The target was the bacterial Activator of Hsp90 ATPase homologue 1/2-like C-terminal domain-containing protein.

Target sequence: MIEPIRLQFEVACPVDRAFEVWTDRIATWWPKDHTVSAEDGRVVVLEGRPGGRIFERRTNGLEHDWGVVTIWDPPNRLGYTWHLNRSPTDATDVEVRFVPAGSAGTRVEIEHRGWDRLGAGGEDWRDRNYGGWSTLLPHYVAAASNSG

Starting minibinder: MEEEIKKIEEQIKSLLGGDEEEFRKMIEFLKKVSDSADKKELKKLMKKNFPDQAGIFMLYAAEEYMELLRKKRQ

Here is the predicted structure of the unmutated complex.
């Protein structure tokens, strides 16, 4: 059994803002090269509802599915699959919780699991995704904290 | 092992939008460099040879493919 990735950190904004930045404002902070194409002008979209798609659209109109929203509980809890054009049966699962921290901050807790479903490469994929989180999250933290 | 290699090939093809010609070029390229390129060199070569496909999600698939090919050889 491959252990989930578990991460937590704090951002300097209330929970409703932290949730909004992750979801409605995803396109404002998501790095260009953290995509399939890395092209200028692509759009990143998270459709804020159960069953909503998470995807990038290239300038030529081609879409690349990243995942599907499975838990939509604003402002405290977001869940989604993460499959990057793999079969849904090969998808991993992400859960993000937004918990008040002190009077003005939010603790963000991430759990990313399902590595065993990826077969022989599961540990390699977990390691890549761990590294991916490490490069992605500073952009989110900067965006979420920008309200100050 | 053979099943996992096939799954990653299918993922790479899907990430290329199903383009058979680009898929063949990518697979031939990855097989050619699989013994010699490390992750940093692969990233540079991908940007040079496949500039519209060099986002990190494609690089992850390419890295996994190369690692599975290496494991299959020994």
């Amino acid at each position: 059994m491959i252990e989930p990735i578990r991460l937590q950190f704090e951002v300097a904004c209330p929970v409703d803002r932290a949730f909004e930045v992750w979801t409605d404002r995803i396109a404002t902070w998501w790095p260009k090269d953290h995509t399939v194409s890395a092209e200028d002008g692509r759009v990143v979209v998270l459709e804020g509802r159960p069953g909503g798609r998470i995807f990038e659209r290239r300038t030529n109109g081609l879409e690349h599915d990243w995942g599907v929203v499975t838990i939509w509980d604003p402002p405290n809890r977001l869940g989604y699959t993460w499959h990057l054009n793999r079969s849904p049966t090969d998808a991993t699962d992400v859960e993000v919780r937004f918990v008040p921290a002190g009077s003005a901050g939010t603790r963000v807790e991430i759990e990313h699991r399902g590595w065993d479903r990826l077969g022989a490469g599961g540990e390699d994929w977990r390691d890549r995704n761990y590294g991916g989180w490490s490069t992605l999250l500073p952009h989110y933290v900067a965006a979420a904290s920008n309200s100050g | 092992m053979e099943e996992e290699i096939k799954k990653i090939e299918e993922q790479i093809k899907s990430l290329l939008g199903g383009d058979e010609e680009e898929f063949r070029k990518m697979i031939e390229f990855l097989k050619k460099v699989s013994d010699s390129a490390d992750k940093k060199e692969l990233k540079k070569l991908m940007k040079k040879n496949f500039p519209d496909q060099a986002g990190i999600f494609m690089l992850y698939a390419a890295e996994e493919y190369m690692e599975l090919l290496r494991k299959k050889r020994q």

All structures and binding changes described here were predicted by computer, not measured.

## Trial 1: Helix 1 and a loop

Engineered into the starting design, S14Y, D52S and Q53N tightened predicted binding and were kept. On helix 1, Tyr14 gave up serine's hydrogen bond to target Asn85 and only brushed the surface. Loop residues Ser52 and Asn53 preserved the hydrogen bonds to target Arg58, so the contacts did not explain the gain.

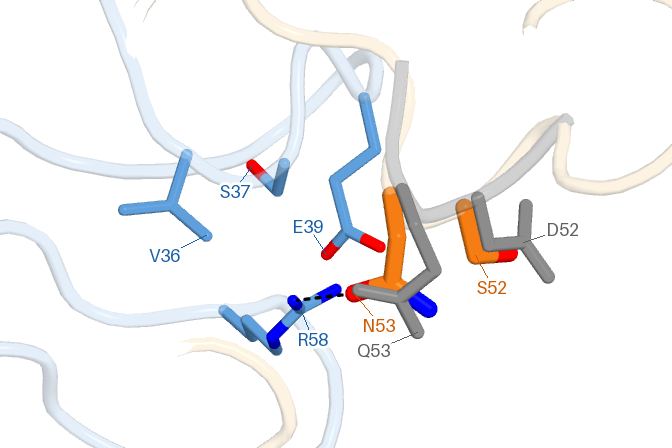
Q53N and D52S near target Val36 and Arg58, with old side chains gray, new ones orange and target residues blue. Here and below, any dashes link polar atoms that lie close in one sampled model; the discussion ignores those that don't recur across predictions.

## Trial 2: Position 55

Introducing G55E brought a steep decline in predicted binding. The binder's loop residue Gly55 had shared a backbone hydrogen bond with target Val36. The variant could not be placed reliably; perhaps this spot needed glycine's small size or flexibility.

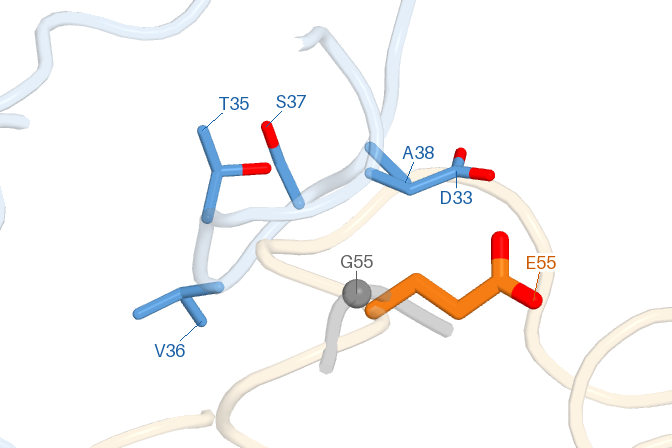
G55E laid onto the earlier pose, near target Thr35, Val36 and Ser37.

## Trial 3: Position 14

Compared with the best design so far, Y14N produced roughly equivalent predicted binding and was not kept. Asparagine, like tyrosine, only grazed target His64, suggesting that the ring contributed little at this stage.

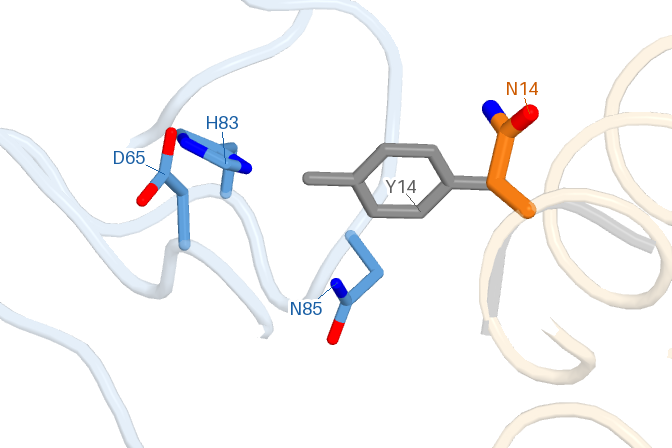
Y14N beside target Asp65, His83 and Asn85.

## Trial 4: Positions 15 and 64

Here L15F and E64R raised predicted binding and were carried forward. Binder Phe15 rested against target Val36 and Leu84, as leucine had. On helix 4, Arg64 turned repulsion from target Asp124 into a salt bridge, while making the opposite trade with target Arg128. Either the larger hydrophobic side chain or the new pairing could have helped.

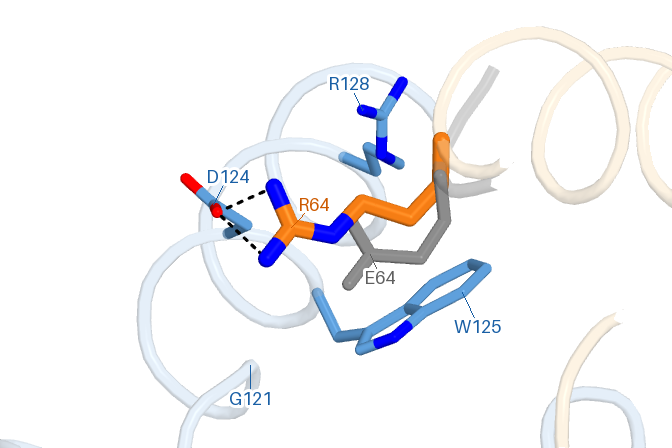
E64R among target Asp124, Trp125 and Arg128.

## Trial 5: Charges on helix 1

Under Q11E and Y14R, modelled affinity hardly moved, and neither was kept. Binder Glu11 exchanged a hydrogen bond to the backbone of target Leu84 for a salt bridge with target Arg86, while binder Arg14 lay against target Asn85. Gains and losses may have cancelled.

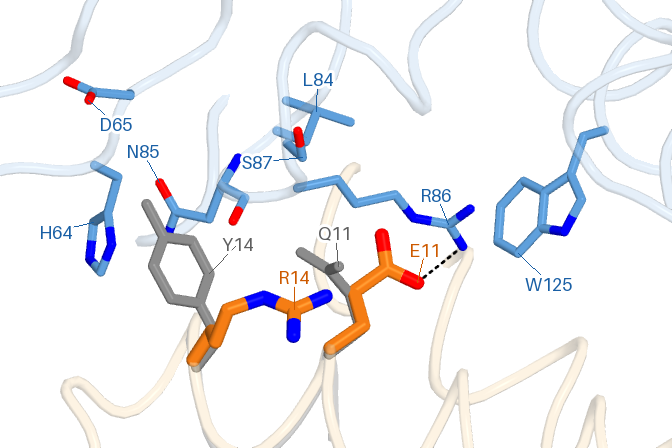
Q11E and Y14R near target Leu84, Asn85 and Arg86.

## Trial 6: Position 18

G18D was predicted to benefit binding and joined the design. Glycine in this binder loop had made no lasting contact, whereas aspartate formed a salt bridge with target Arg86. That pairing probably drove the gain, perhaps aided by new contacts from helix 1 to target Leu84 and Asn85.

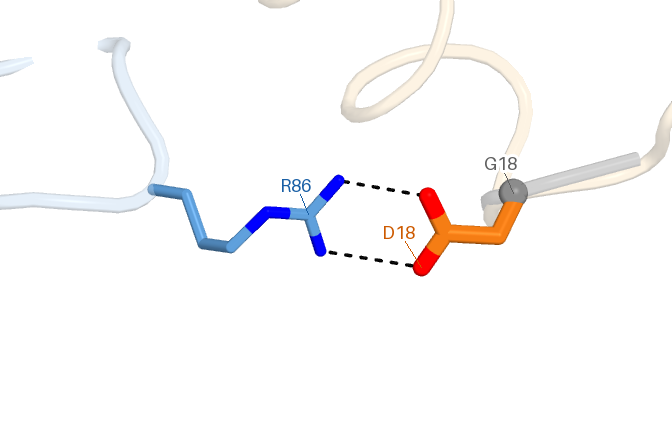
G18D beside target Arg86.

## Trial 7: Positions 4 and 64

Built into the best design so far, E4K and R64N greatly loosened predicted binding. Binder position 4 only skimmed the target before and after. Binder Asn64 still touched target Trp125 but, being neutral, lost the salt bridge to target Asp124. That was a plausible cause, though the trial did not isolate it.

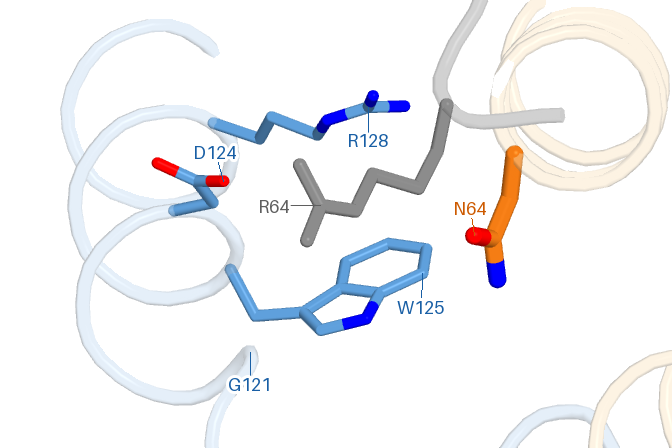
R64N near target Asp124, Trp125 and Arg128.

## Trial 8: Positions 11, 54 and 60

Introducing Q11R, A54T and Y60Q improved computed binding, and all were retained. Binder Arg11 hydrogen-bonded to the backbone of target His83 and Leu84, replacing glutamine's bond to target Asn85. In the binder, Thr54 stayed peripheral, and Gln60 kept tyrosine's packing against target Trp125 and Arg128 but lost its hydrogen bonds. Arginine's long reach may have outweighed that loss.

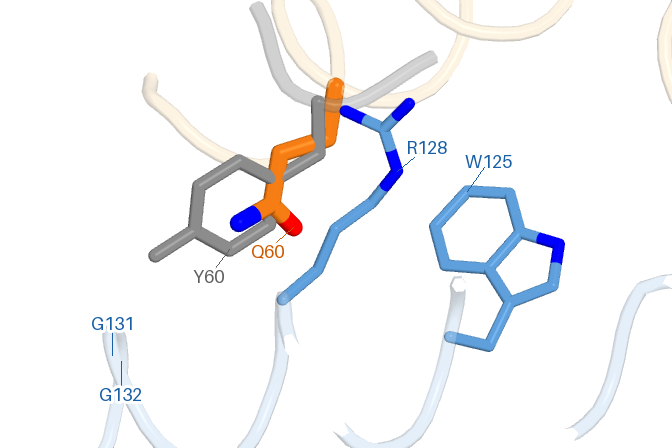
Y60Q beside target Trp125, Arg128 and Gly132.

## Trial 9: Helices 3 and 4

K39Y, A61L and K71E produced much looser predicted binding than the best design so far. Binder Tyr39 and Glu71 made no persistent target contact, while Leu61 pressed against target Asn85 and Trp125. Binder Phe15 and Ser52 lost their backbone hydrogen bonds, so leucine's extra bulk may have shifted the fit.

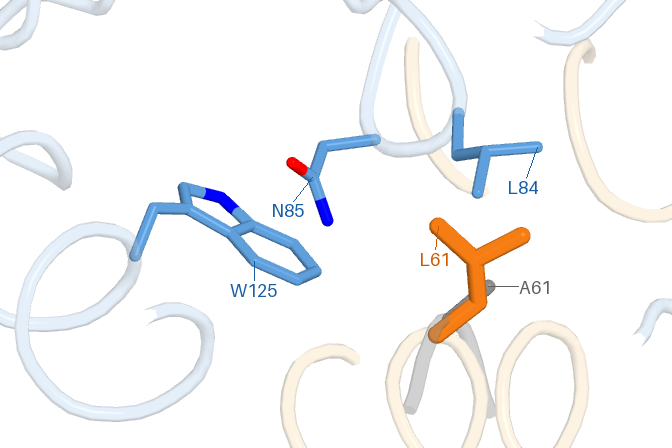
A61L among target Leu84, Asn85 and Trp125.

## Trial 10: Position 57

Here F57E sharply lowered predicted binding. On helix 4, Phe57 had nestled among target His34, Thr35, Val36, Trp66, Trp82 and Leu84. Glutamate kept the backbone hydrogen bond to target Thr35 but lost touch with the histidine and the tryptophans. Placing a charge in this largely hydrophobic pocket probably added to the cost.

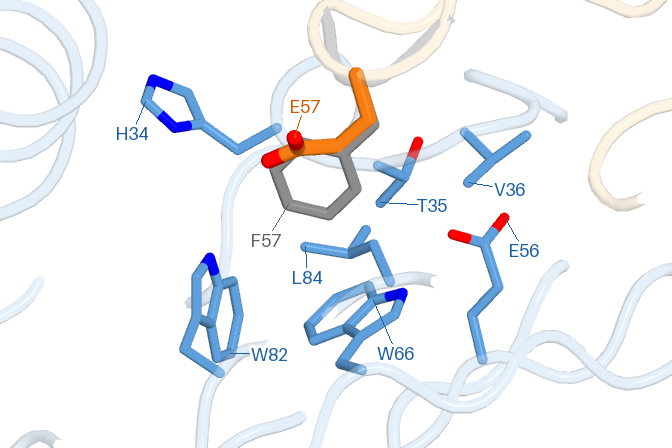
F57E among target His34, Trp66 and Trp82.

## Trial 11: Positions 57 and 67

Under F57E and E67M, modelled affinity fell steeply. Binder Glu57 again missed the pocket's aromatic residues, and Met67 gave up a salt bridge with target Arg128. Any relief from removing a negative charge near target Asp124 was evidently insufficient.

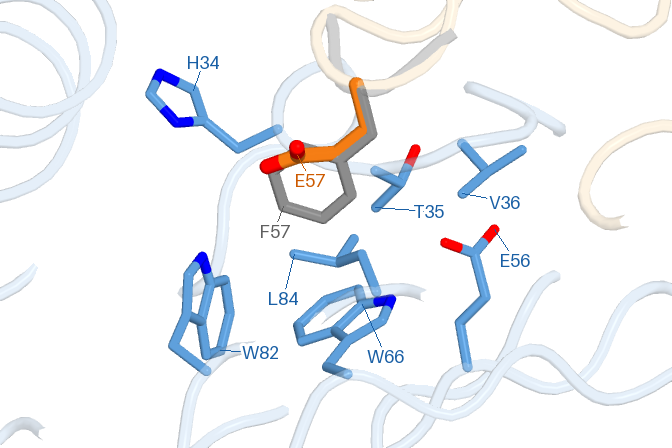
F57E near target Val36, Trp66, Trp82 and Leu84.

## Trial 12: Positions 11 and 14

R11D with Y14L was predicted to be detrimental to binding. Binder Asp11 could not donate arginine's hydrogen bonds to the target backbone. Binder Tyr14 had by now settled against target His64, Asn85 and Arg86 and bonded to the backbone of target Asp65, whereas leucine made only glancing contact. The salt bridge from binder Asp18 also disappeared, and any of these losses could have mattered.

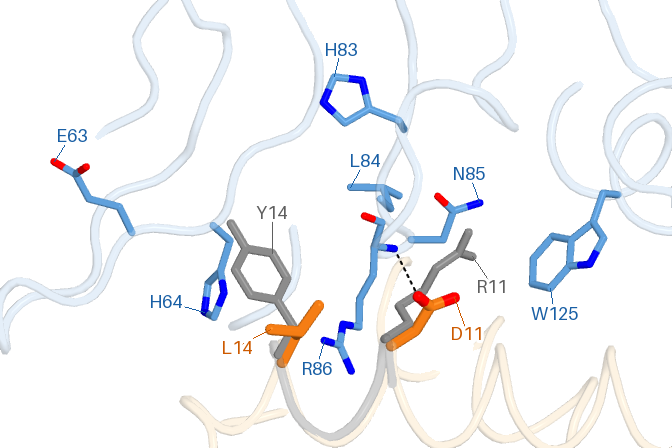
Y14L and R11D near target His64, His83, Leu84 and Asn85.

## Trial 13: Position 56

Placed in the best design so far, I56L roughly preserved predicted binding and was not adopted. Both residues leaned on target His34 and shared backbone hydrogen bonds with target Asp33 and Thr35. Such bonds do not involve the side chain, which may explain the tolerance.

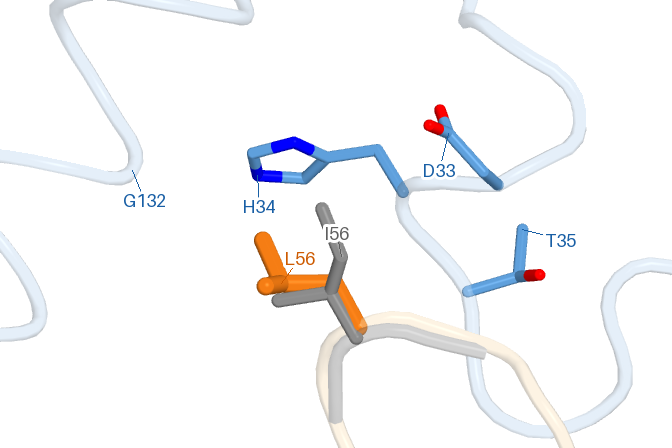
I56L beside target Asp33, His34 and Thr35.

## Trial 14: Positions 7, 54 and 57

Introducing K7V, T54N and F57Q gave a large decline in computed binding. Binder Val7 lost lysine's salt bridge to target Asp90, while position 54 remained marginal. Binder Gln57, like glutamate earlier, lost contact with target Trp66 and Trp82. This suggested that removing the ring was costly even without adding charge, although the accompanying substitutions may have contributed.

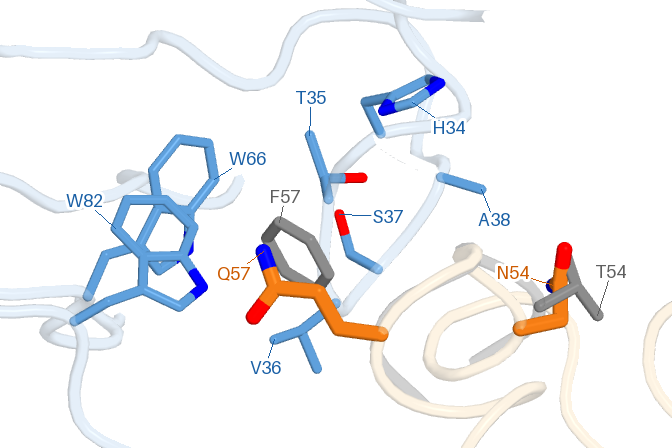
F57Q and T54N near target Val36, Ser37, Trp66 and Trp82.

## Trial 15: Positions 39 and 63

Against the best design so far, K39Y and E63D produced tighter predicted binding and were kept. Binder Tyr39 removed a positive charge near target Arg128. The binder's shorter Asp63 maintained the salt bridge to that arginine, and its Gln60 gained a hydrogen bond there. A more favorable environment for the arginine was the likely benefit, and K39Y now seemed an unlikely sole cause of the drop in trial 9.

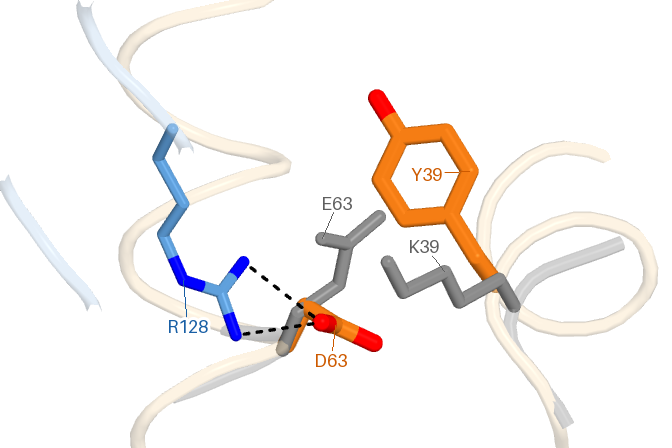
E63D and K39Y around target Arg128.

## Trial 16: Position 4

Here E4K lowered predicted binding. Near the start of helix 1, Glu4 had by this stage formed a hydrogen bond with target Trp125. Lysine could not accept that bond and merely grazed target Ala120 and Gly121, which probably explained the decline.

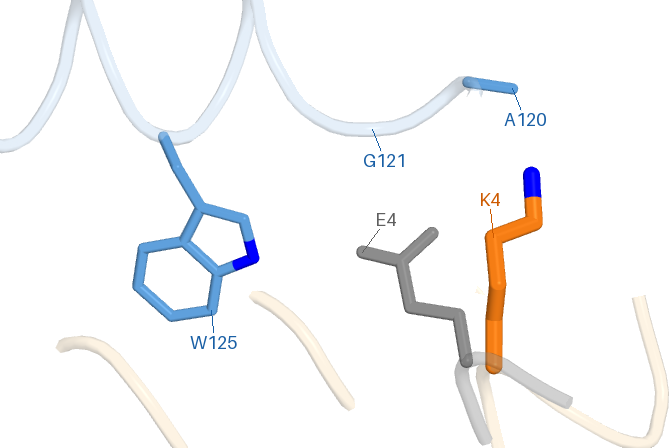
E4K near target Ala120, Gly121 and Trp125.

## Trial 17: Positions 15, 61 and 64

Under F15M, A61M and R64D, modelled affinity dropped sharply. No reliable bound structure emerged, so new contacts could not explain the result. The substitutions removed a ring from beside target Val36 and Leu84, enlarged binder position 61 and put an acid where arginine had paired with target Asp124. The latter two changes echoed trials 9 and 7.

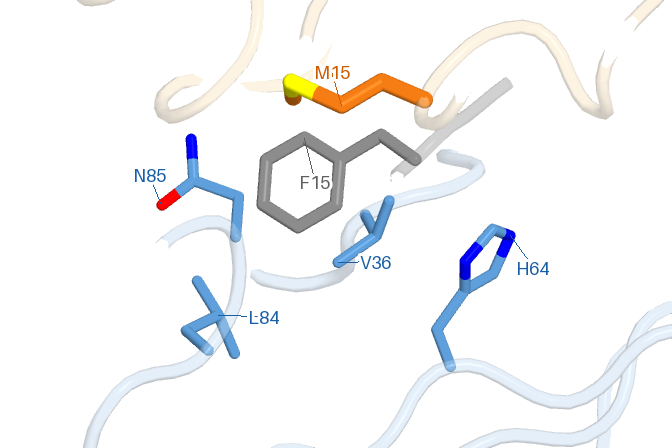
F15M near target Val36, His64 and Leu84.

## What the predictions favor

The best design overall came from trial 15 and was predicted to bind far better than the start, with a confidently modelled interface. It carried Q11R, S14Y, L15F, G18D, K39Y, D52S, Q53N, A54T, Y60Q, E63D and E64R.

Final sequence: MEEEIKKIEERIKYFLGDDEEEFRKMIEFLKKVSDSADYKELKKLMKKNFPSNTGIFMLQAADRYMELLRKKRQ

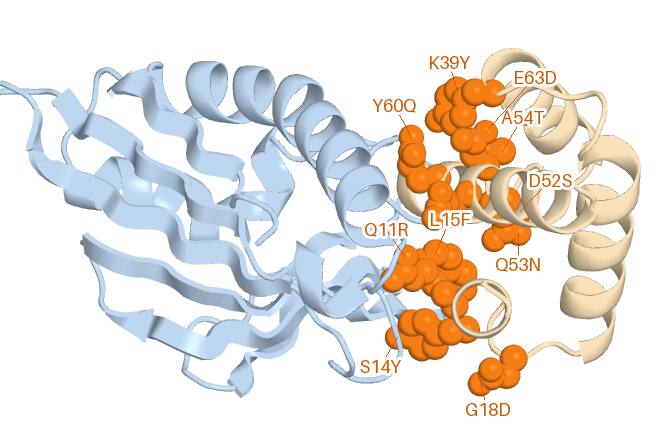
The final complex, with the target pale blue, the binder pale orange and side chains that differ from the start as orange spheres.

The predictions favor a binder built around an aromatic Phe57 in the pocket lined by target Trp66 and Trp82. Beside it, binder Gly55 and an aliphatic residue at 56 hold backbone against backbone, while hydrophobic Phe15 covers target Val36 and Leu84.

Around this core, they favor polar complementarity: an acceptor at binder position 4 for target Trp125, an acid at 18 for target Arg86, and Arg11 and Tyr14 along the target loop from His83 to Arg86. Basic residues at binder positions 7 and 64 suit target Asp90 and Asp124, while Gln60, acids at 63 and 67 and a neutral residue at 39 suit target Arg128. Most of these outer preferences rest on combined substitutions and are less certain.

The predictions argue against a polar replacement for binder Phe57, glutamate at 55 and lysine at 4, and more tentatively against bulk at 61 or losing the positive charge at 64.